Mutating an antibody Fv against nitrogen regulatory protein P-II

The starting design was an antibody Fv modelled against nitrogen regulatory protein P-II from Nitrospirota. Every structure and every effect on binding described here was computed, not measured.

Target sequence: MQMLMIVFRSSLKERVDELLRDCDVRQFTEINEAVGQGQSGPAEGAQFYPGTNTIVLVALDDAHVEKVAQAVQAWCRQVEDHPGWQRPSIRVFAFPCTQIA

Starting design: VH: QVQLVESGGGVVRPGRSLRLSCAASGFTVYDNKMNWVRQAPGKGLEWVAYIAPRTDKKYYRDSVKGRFTISRDDSKNTLYLQMNSLRTEDTAVYYCARQVQVPTETGDEPVSIAVWGLGTTVTVSS VL: DIVMTQSPLSLSVTPGEPASISCRSSQSLVGIGGYNFLDWYLQKPGHSPQLLIYLASNRFSGVPDRFSGSGSGTEYTLKISRVEAEDVGVYYCMQLDQWPLTFGQGTKLEIK

Structure prediction before any mutation:
Amino acid sequence: MQMLMIVFRSSLKERVDELLRDCDVRQFTEINEAVGQGQSGPAEGAQFYPGTNTIVLVALDDAHVEKVAQAVQAWCRQVEDHPGWQRPSIRVFAFPCTQIA
Amino acid sequence: QVQLVESGGGVVRPGRSLRLSCAASGFTVYDNKMNWVRQAPGKGLEWVAYIAPRTDKKYYRDSVKGRFTISRDDSKNTLYLQMNSLRTEDTAVYYCARQVQVPTETGDEPVSIAVWGLGTTVTVSS
Amino acid sequence: DIVMTQSPLSLSVTPGEPASISCRSSQSLVGIGGYNFLDWYLQKPGHSPQLLIYLASNRFSGVPDRFSGSGSGTEYTLKISRVEAEDVGVYYCMQLDQWPLTFGQGTKLEIK
């Protein structure tokens, strides 16, 4: 069992919710409006929720973690090549965990 | 202040080569979607080439593919367009252009070309 | 390649009057996320192009509110509610849904 930690710019919440639903992730904890700083953060013209991230935490078995990771990677590849898009600001971390209660 | 300054234009005969440079300030070329756009005398805008951030992924209009190469030098924060086998139809003002993130109501982060250089003139004539 | 067709190619307007420019694409510009990947540019005489409207209907920072964009799919319109002398130049639509990026032919706006 692994704890999956998904860190993403809060503006992406609807897309991440859709991705999790498509991966059959139905129960998770969400931490909204976490303050963060990224290397490629907004330079100019940015008028949306600057500097805020959302964090999703969910414990999944290894196969389910892999399904989510592959879905995020596929989405990032799809949009990177499009002329009118940039790579989504999303990071996924996984670490071993044991549920005690 | 964000700026793009092109140089390297000139008058050359068909079949010769030129290298255009675009010096950038206020941002890093390496991390940005960069383009060349040209405009023939009295004509409209025509996209020429693109280079992706942090990779060597590149796209070209068909009429220049195989003859032109877009590149960058990260230590000089400079974009280049190497133009080989020049033809009279390549005569134009060449603009360096940067795509920037634009806001949406849904929080998606698309990009549009919003920063343009002043242009450098290339004339190809016999 | 997506062909972009502008109409009219030339427009002469009395100051204070409205102006309307249309742009048609050879195929839909609705792309990833359901957006219309159509941008509008103004090139003033002797200057580089400048972004006016992005994603068909959004004004870029610093663009006066007399400029507005509308449309979807294959048909798009740029409107200027009250033309001013500083609006003189050539207007271009550009699609950024597919490579290669393509522009319309341009619409020259002049003051009567």

Binder residues carry H: for the heavy chain or L: for the light chain, and target residues have no prefix. Numbering runs sequentially along each chain.

The Fv sat mainly on the target stretch from D81 to Q86. L:I32, L:Y35 and L:F37 of CDR-L1 gathered around W85, together with H:D108 and H:V111 of CDR-H3, while L:W99 and L:L101 lay against P83. H:V111 and L:L96 each paired backbone to backbone with G84. H:K33 hydrogen-bonded to the main chain of H82 and W85, and H:Q99 to that of P83. D81 accepted a hydrogen bond from H:Y59 and formed a salt bridge with H:K57.

The first candidate carried H:Q101K and H:P110L, both in CDR-H3, and predicted affinity increased. The glutamine had only brushed R9, E44 and Q86. The lysine hydrogen-bonded to Q47 through its backbone, though it brought a positive charge near R9. Leucine settled against W85, which proline had hardly reached, and a nonpolar side chain plausibly suited that broad indole ring. H:E109 also gained a backbone pairing with Q86, while the H:K57 salt bridge was lost. Neither mutation could be credited alone, and both were carried forward in the current lead.

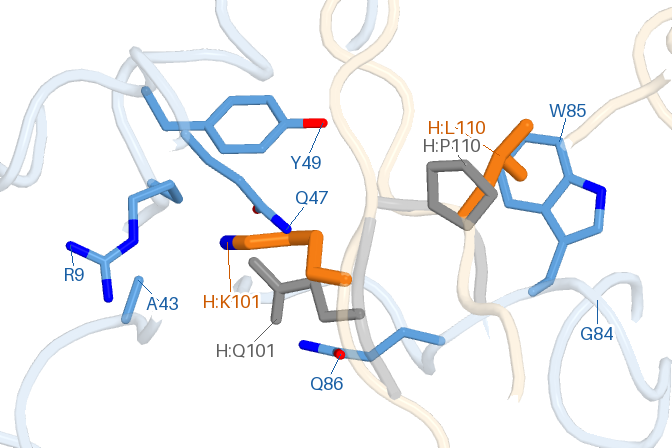
H:Q101K and H:P110L near R9, Q47 and W85, with old side chains in gray, new ones in orange and target residues in blue. Only one of the repeated predictions is pictured each time, with dashes for its possible hydrogen bonds; the description keeps to bonds found in a majority of the models.

H:E105P with L:I32L ranked about level with the current lead. In CDR-H3, proline grazed F48 where glutamate had made no lasting contact. In CDR-L1, leucine preserved isoleucine's contacts with Q78, H82 and W85 and added V79, a modest change for a swap between similar hydrophobic residues. The H:K57 salt bridge returned without evident benefit. Neither mutation was kept.

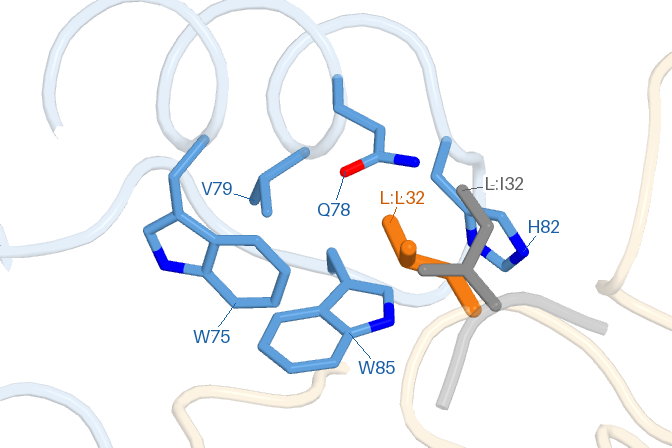
L:I32L beside Q78, V79, H82 and W85.

Three CDR-H3 mutations, H:V100T, H:E105P and H:T106S, left predicted affinity essentially unchanged. Position H:100 stayed off the target, the proline skimmed E14, and the serine lightly touched S11 and E14 where threonine had brushed S11. These side chains seemed too peripheral in this pose to matter much, and the current lead stood.

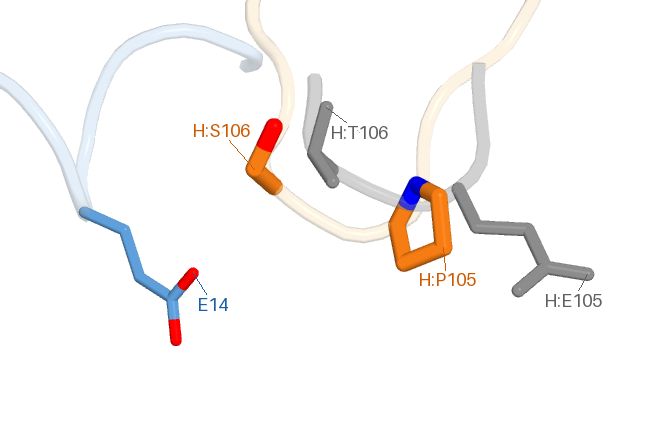
H:T106S and H:E105P near E14.

With H:V102Q, L:L96F and L:W99H, the modelled interaction was about as strong as before. Glutamine gave up valine's faint contacts with Q47 and Y49. In CDR-L3, phenylalanine covered P83 as well as G84 but lacked the backbone bond to G84. Histidine stayed against P83 without tryptophan's bond to the D81 backbone. The extra packing and a restored H:K57 salt bridge may have offset those losses. The candidate was set aside.

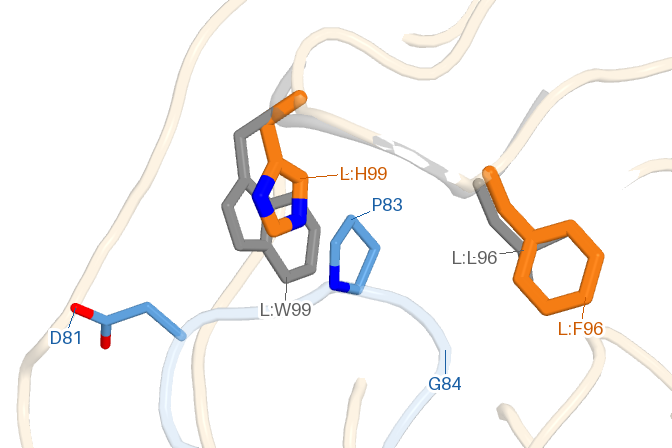
L:L96F and L:W99H around D81, P83 and G84.

A candidate combining H:T28L, H:L110Y and L:S61A ranked lower and was dropped. Position H:28 in CDR-H1 made no stable contact with either side chain, while the CDR-L2 alanine newly met G45. Tyrosine lay against G84 instead of W85. H:V100 and H:K101 gained contacts around G41, A43 and E44, but the hydrogen bonds from H:E109 to S89 and from L:I32 to W85 disappeared. The larger ring may have unsettled the arrangement around W85, although its effect was not isolated.

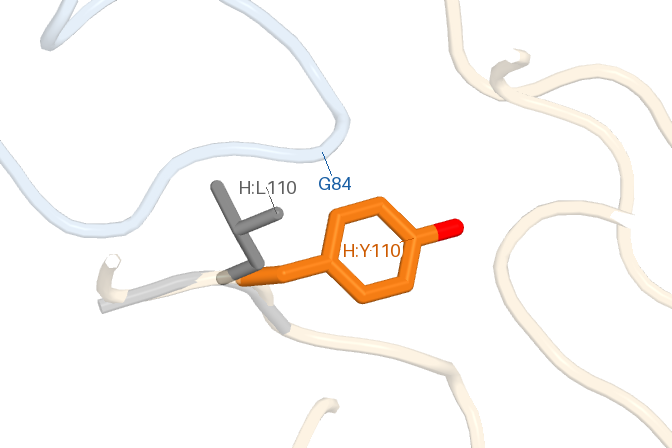
H:L110Y beside G84, with the old binder laid onto the new pose.

H:D31L, H:G107P and L:F37Y together made the modelled interaction weaker. The CDR-H1 leucine only brushed Q39, as aspartate had, and proline pressed more closely on S11 than glycine did. Tyrosine retained phenylalanine's packing against H82, G84 and W85 and added a hydrogen bond to W85. However, the bonds to S89 and the one from L:I32 to W85 were lost again, and H:R54 came near the likewise positive R87. Those costs apparently outweighed the new bond, and the mutations were discarded.

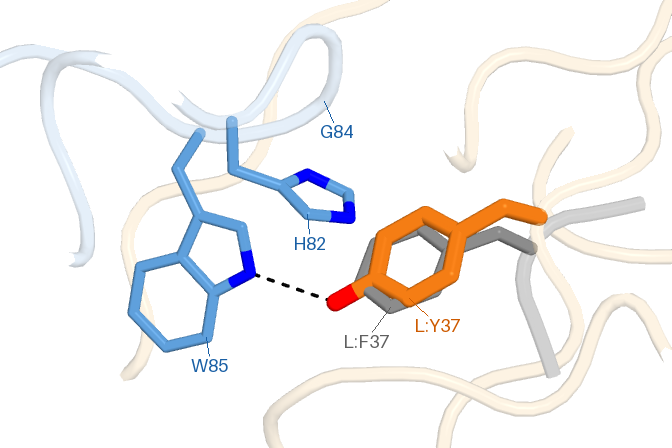
L:F37Y with H82, G84 and W85.

Pairing H:V100T with H:L110I made no clear difference to predicted affinity. Threonine remained out of steady contact, and isoleucine rested on W85 just as leucine had, suggesting that either aliphatic shape could serve there. The current lead was retained.

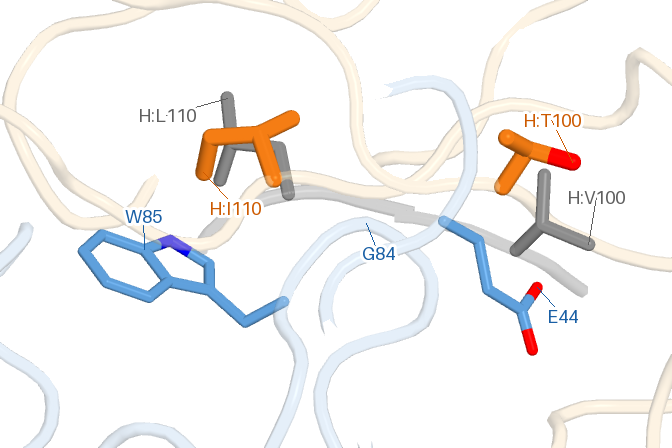
H:L110I and H:V100T with E44, G84 and W85.

When H:Y59F was combined with H:L110W, predicted affinity decreased. The CDR-H2 ring made only glancing contact with D81, with or without its hydroxyl. Tryptophan reached both G84 and W85, and the H:K57 salt bridge re-formed, but H:D108 came away from W85 and H:E109 lost its bonds to S89. Together with the earlier tyrosine, this suggested that a bulky aromatic at H:110 disturbed its neighbours in the loop. The pair was not kept.

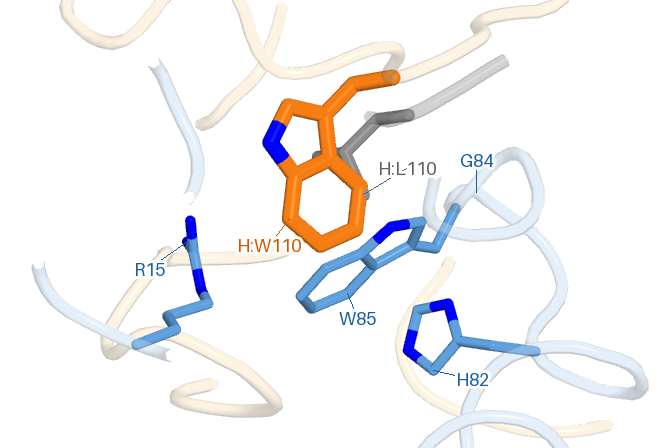
H:L110W among R15, H82, G84 and W85.

H:T55N plus L:I32L ranked alongside the current lead and did not replace it. Asparagine gave CDR-H2 a hydrogen bond to E80 where threonine had no regular partner, and leucine again added V79 to its contacts. The added contacts did not explain the flat result.

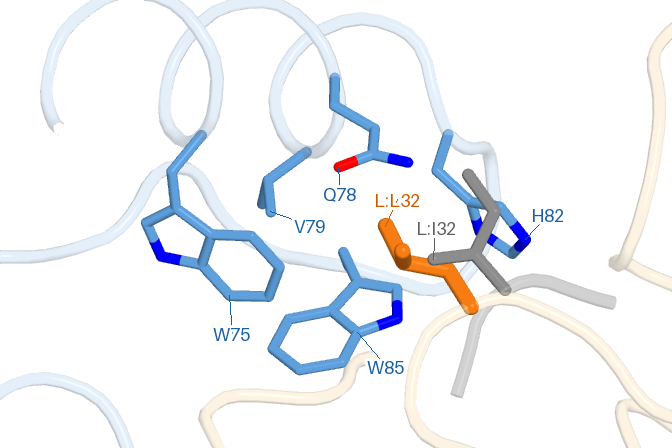
L:I32L with W75, Q78, V79, H82 and W85.

Next came H:V100T, H:E109D and L:G31Y, and the modelled interaction got stronger. Threonine still made no stable contact. Glutamate at H:109 had touched L12 and hydrogen-bonded to S89, whereas the shorter aspartate lay along Q86 and R87 and formed a salt bridge with R87, keeping the backbone pairing with Q86. In CDR-L1, tyrosine placed a ring against H82 and W85, where glycine had offered nothing.

The pose also shifted. H:K57 and H:Y59 re-engaged D81, while H:D108 lost a salt bridge with R15, H:V111 left W85 and L:I32 left H82. Both the charge pairing and the aromatic packing could have helped, but their shares could not be separated. This candidate became the current lead, with all three mutations.

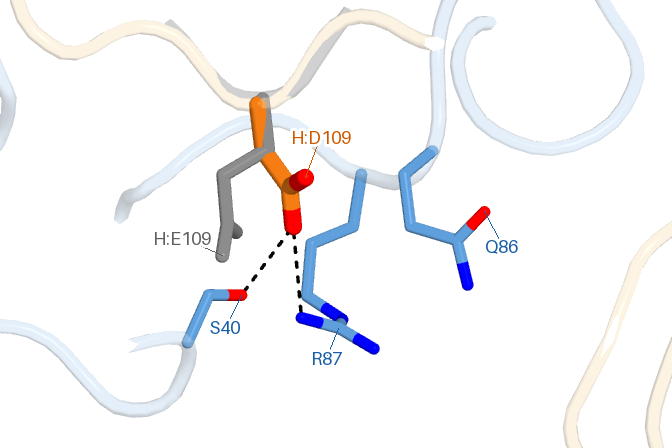
H:E109D near S40, Q86 and R87, with the old binder laid onto the new pose.

H:G107I with L:Q98V ranked far lower and was rejected. The CDR-L3 position barely reached P83 in either form. Glycine at H:107 had lain lightly by R9 and P50, but isoleucine lodged against G38 and S89. Hydrogen bonds from H:E105 to G51, H:T106 to R9 and H:D108 to S11 all broke, and new contacts, including a salt bridge from H:R54 to E80, did not make up for them. The loop may have needed glycine's small size or flexibility to follow this surface.

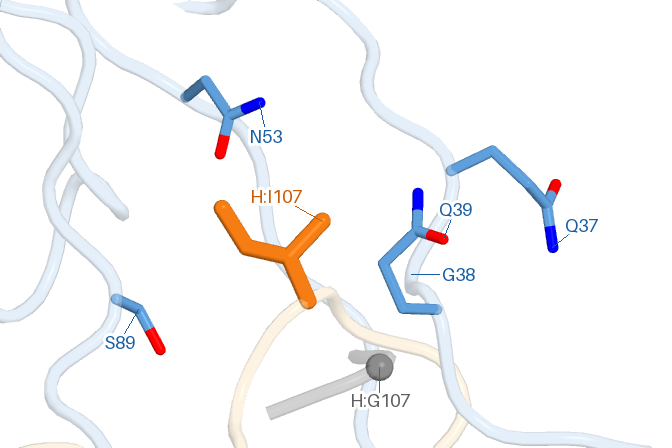
H:G107I near G38, Q39 and S89, with the old binder laid onto the new pose.

After H:E105D and H:T106S, predicted affinity held steady. Aspartate kept the backbone pairing with G51, and serine kept the backbone bond to R9 while giving up threonine's packing against S11. Both bonds used the binder's main chain, which probably explained why shorter side chains were tolerated. The current lead stayed in place.

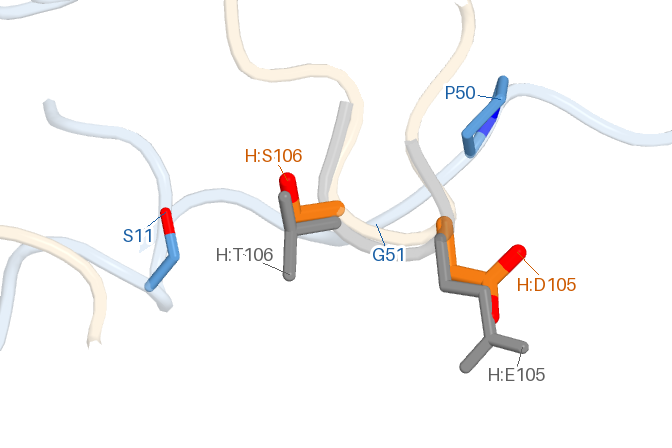
H:T106S and H:E105D beside S11, P50 and G51.

With H:K33W and L:D97N, the modelled interaction became much weaker. The CDR-H1 lysine had hydrogen-bonded to the backbone of E80, H82, P83 and W85, and tryptophan replaced all of that with packing against Q86. In CDR-L3, asparagine preserved both of aspartate's bonds to H82. Other contacts with D81, G51 and R87 fell away. Losing the lysine was the likelier cause, since an indole cannot gather several carbonyls as an ammonium group can. Both mutations were dropped.

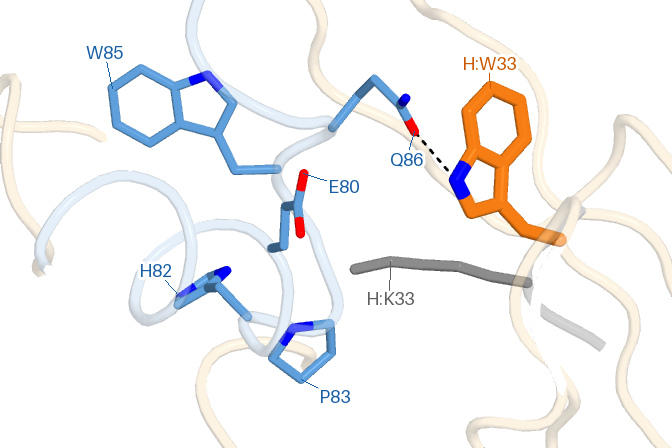
H:K33W with E80, H82, P83, W85 and Q86.

The candidate bearing H:D109Y and L:L96F ranked about the same as the current lead and was not adopted. Tyrosine gave up the salt bridge with R87 but still lay along Q86 and R87, held the backbone pairing and reached S40. Phenylalanine again traded the G84 backbone bond for contact with P83, and H:V111 lost its packing against G84. The salt bridge therefore appeared replaceable, perhaps by broader packing.

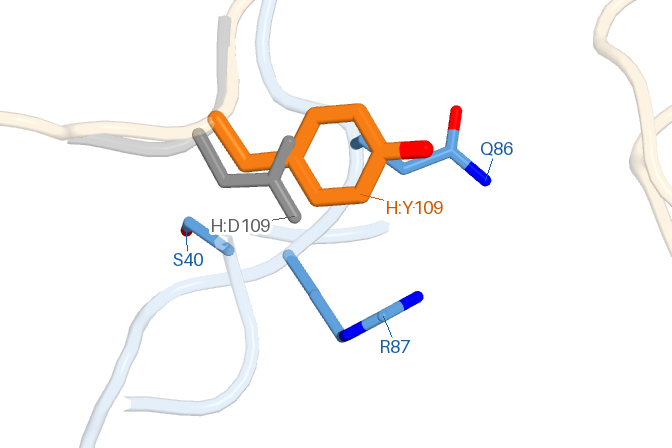
H:D109Y beside S40, Q86 and R87.

H:Y59P and L:D97N produced no appreciable change in predicted affinity, and neither was kept. Proline abandoned tyrosine's hydrogen bond and packing with D81, and H:K33 lost its bond to E80, while asparagine again held H82. Those lost contacts seemed dispensable. The tolerance of L:D97N here also pointed to H:K33W as the source of the earlier large drop.

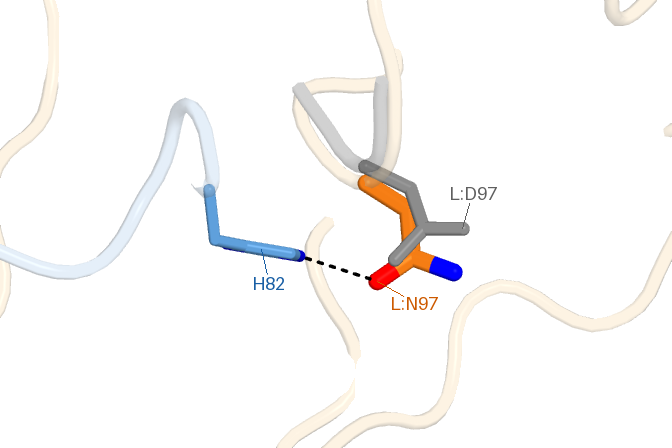
L:D97N next to H82.

On introducing H:K101R and H:L110T, predicted affinity decreased sharply. Lysine had rested against A43. Arginine kept that contact and paired with the E44 backbone, but also pressed against the positive R9. Threonine still touched W85, though with less nonpolar surface than leucine. H:R98 gained a salt bridge with E44, while H:Y59 released D81 and H:K33 released E80. Charge repulsion, poorer cover of W85 or both may have been responsible, and the candidate was discarded.

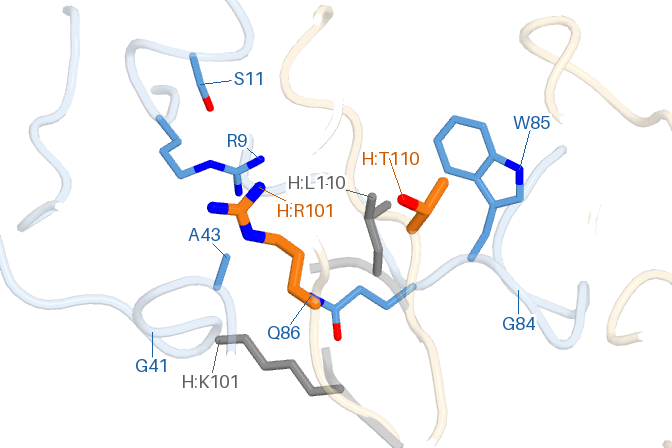
H:K101R and H:L110T around R9, A43 and W85.

H:D108T together with L:Y31I ranked much lower and was also discarded. Aspartate had hydrogen-bonded to S11 and leaned on W85, whereas threonine only grazed S40, Y49 and Q86. Isoleucine made no lasting contact where tyrosine had covered H82 and W85. The contacts of H:Y59 with D81 and H:E105 with G51 went too. Each mutation removed a neighbour of W85, so either could have driven the loss.

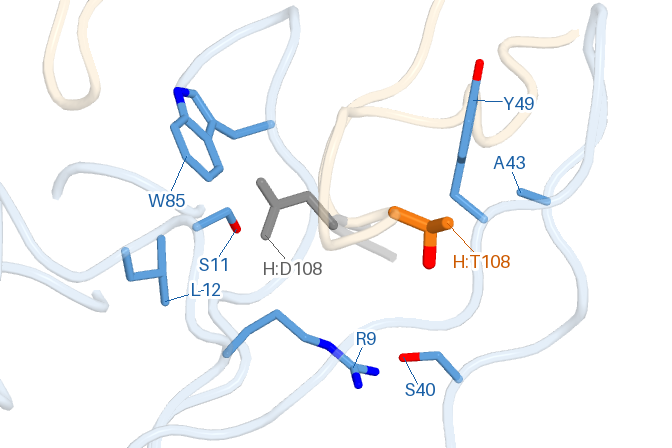
H:D108T with S11, S40, Y49 and W85.

The best design overall carried H:V100T, H:Q101K, H:E109D, H:P110L and L:G31Y. It ranked far higher than the starting design, and its interface was predicted with moderate confidence.

Final design: VH: QVQLVESGGGVVRPGRSLRLSCAASGFTVYDNKMNWVRQAPGKGLEWVAYIAPRTDKKYYRDSVKGRFTISRDDSKNTLYLQMNSLRTEDTAVYYCARQTKVPTETGDDLVSIAVWGLGTTVTVSS VL: DIVMTQSPLSLSVTPGEPASISCRSSQSLVYIGGYNFLDWYLQKPGHSPQLLIYLASNRFSGVPDRFSGSGSGTEYTLKISRVEAEDVGVYYCMQLDQWPLTFGQGTKLEIK

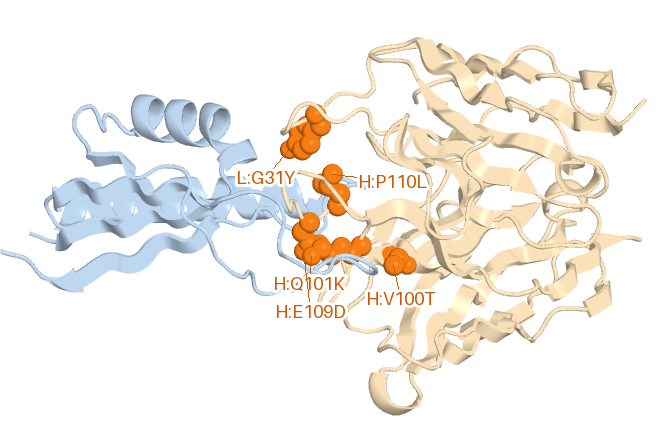
The whole final complex, with the target in pale blue, the binder in pale orange and side chains that differ from the start as orange spheres.

Against this target, the predictions favored a binder that enclosed W85 and hydrogen-bonded to the backbone around it. The enclosure used aromatic rings at L:31, L:35 and L:37, leucine or isoleucine at H:110, and aspartate at H:108. The backbone was held by lysine at H:33, glutamine at H:99 and the main chain of H:109, H:111 and L:32, while L:W99 and L:L101 covered P83. Glycine at H:107 appeared to let CDR-H3 reach R9, S11 and G51. There was more freedom at H:59, H:105, H:106, L:96 and L:97, and either aspartate or tyrosine served at H:109.

The warnings were inferences, because every candidate carried several mutations. The predictions disfavored designs with tryptophan at H:33, an aromatic or small polar residue at H:110, proline or isoleucine at H:107, or arginine at H:101 beside R9, as well as those that stripped contacts from W85. Extra hydrogen bonds or salt bridges at the edge, to E80 or D81, were not enough to increase predicted affinity.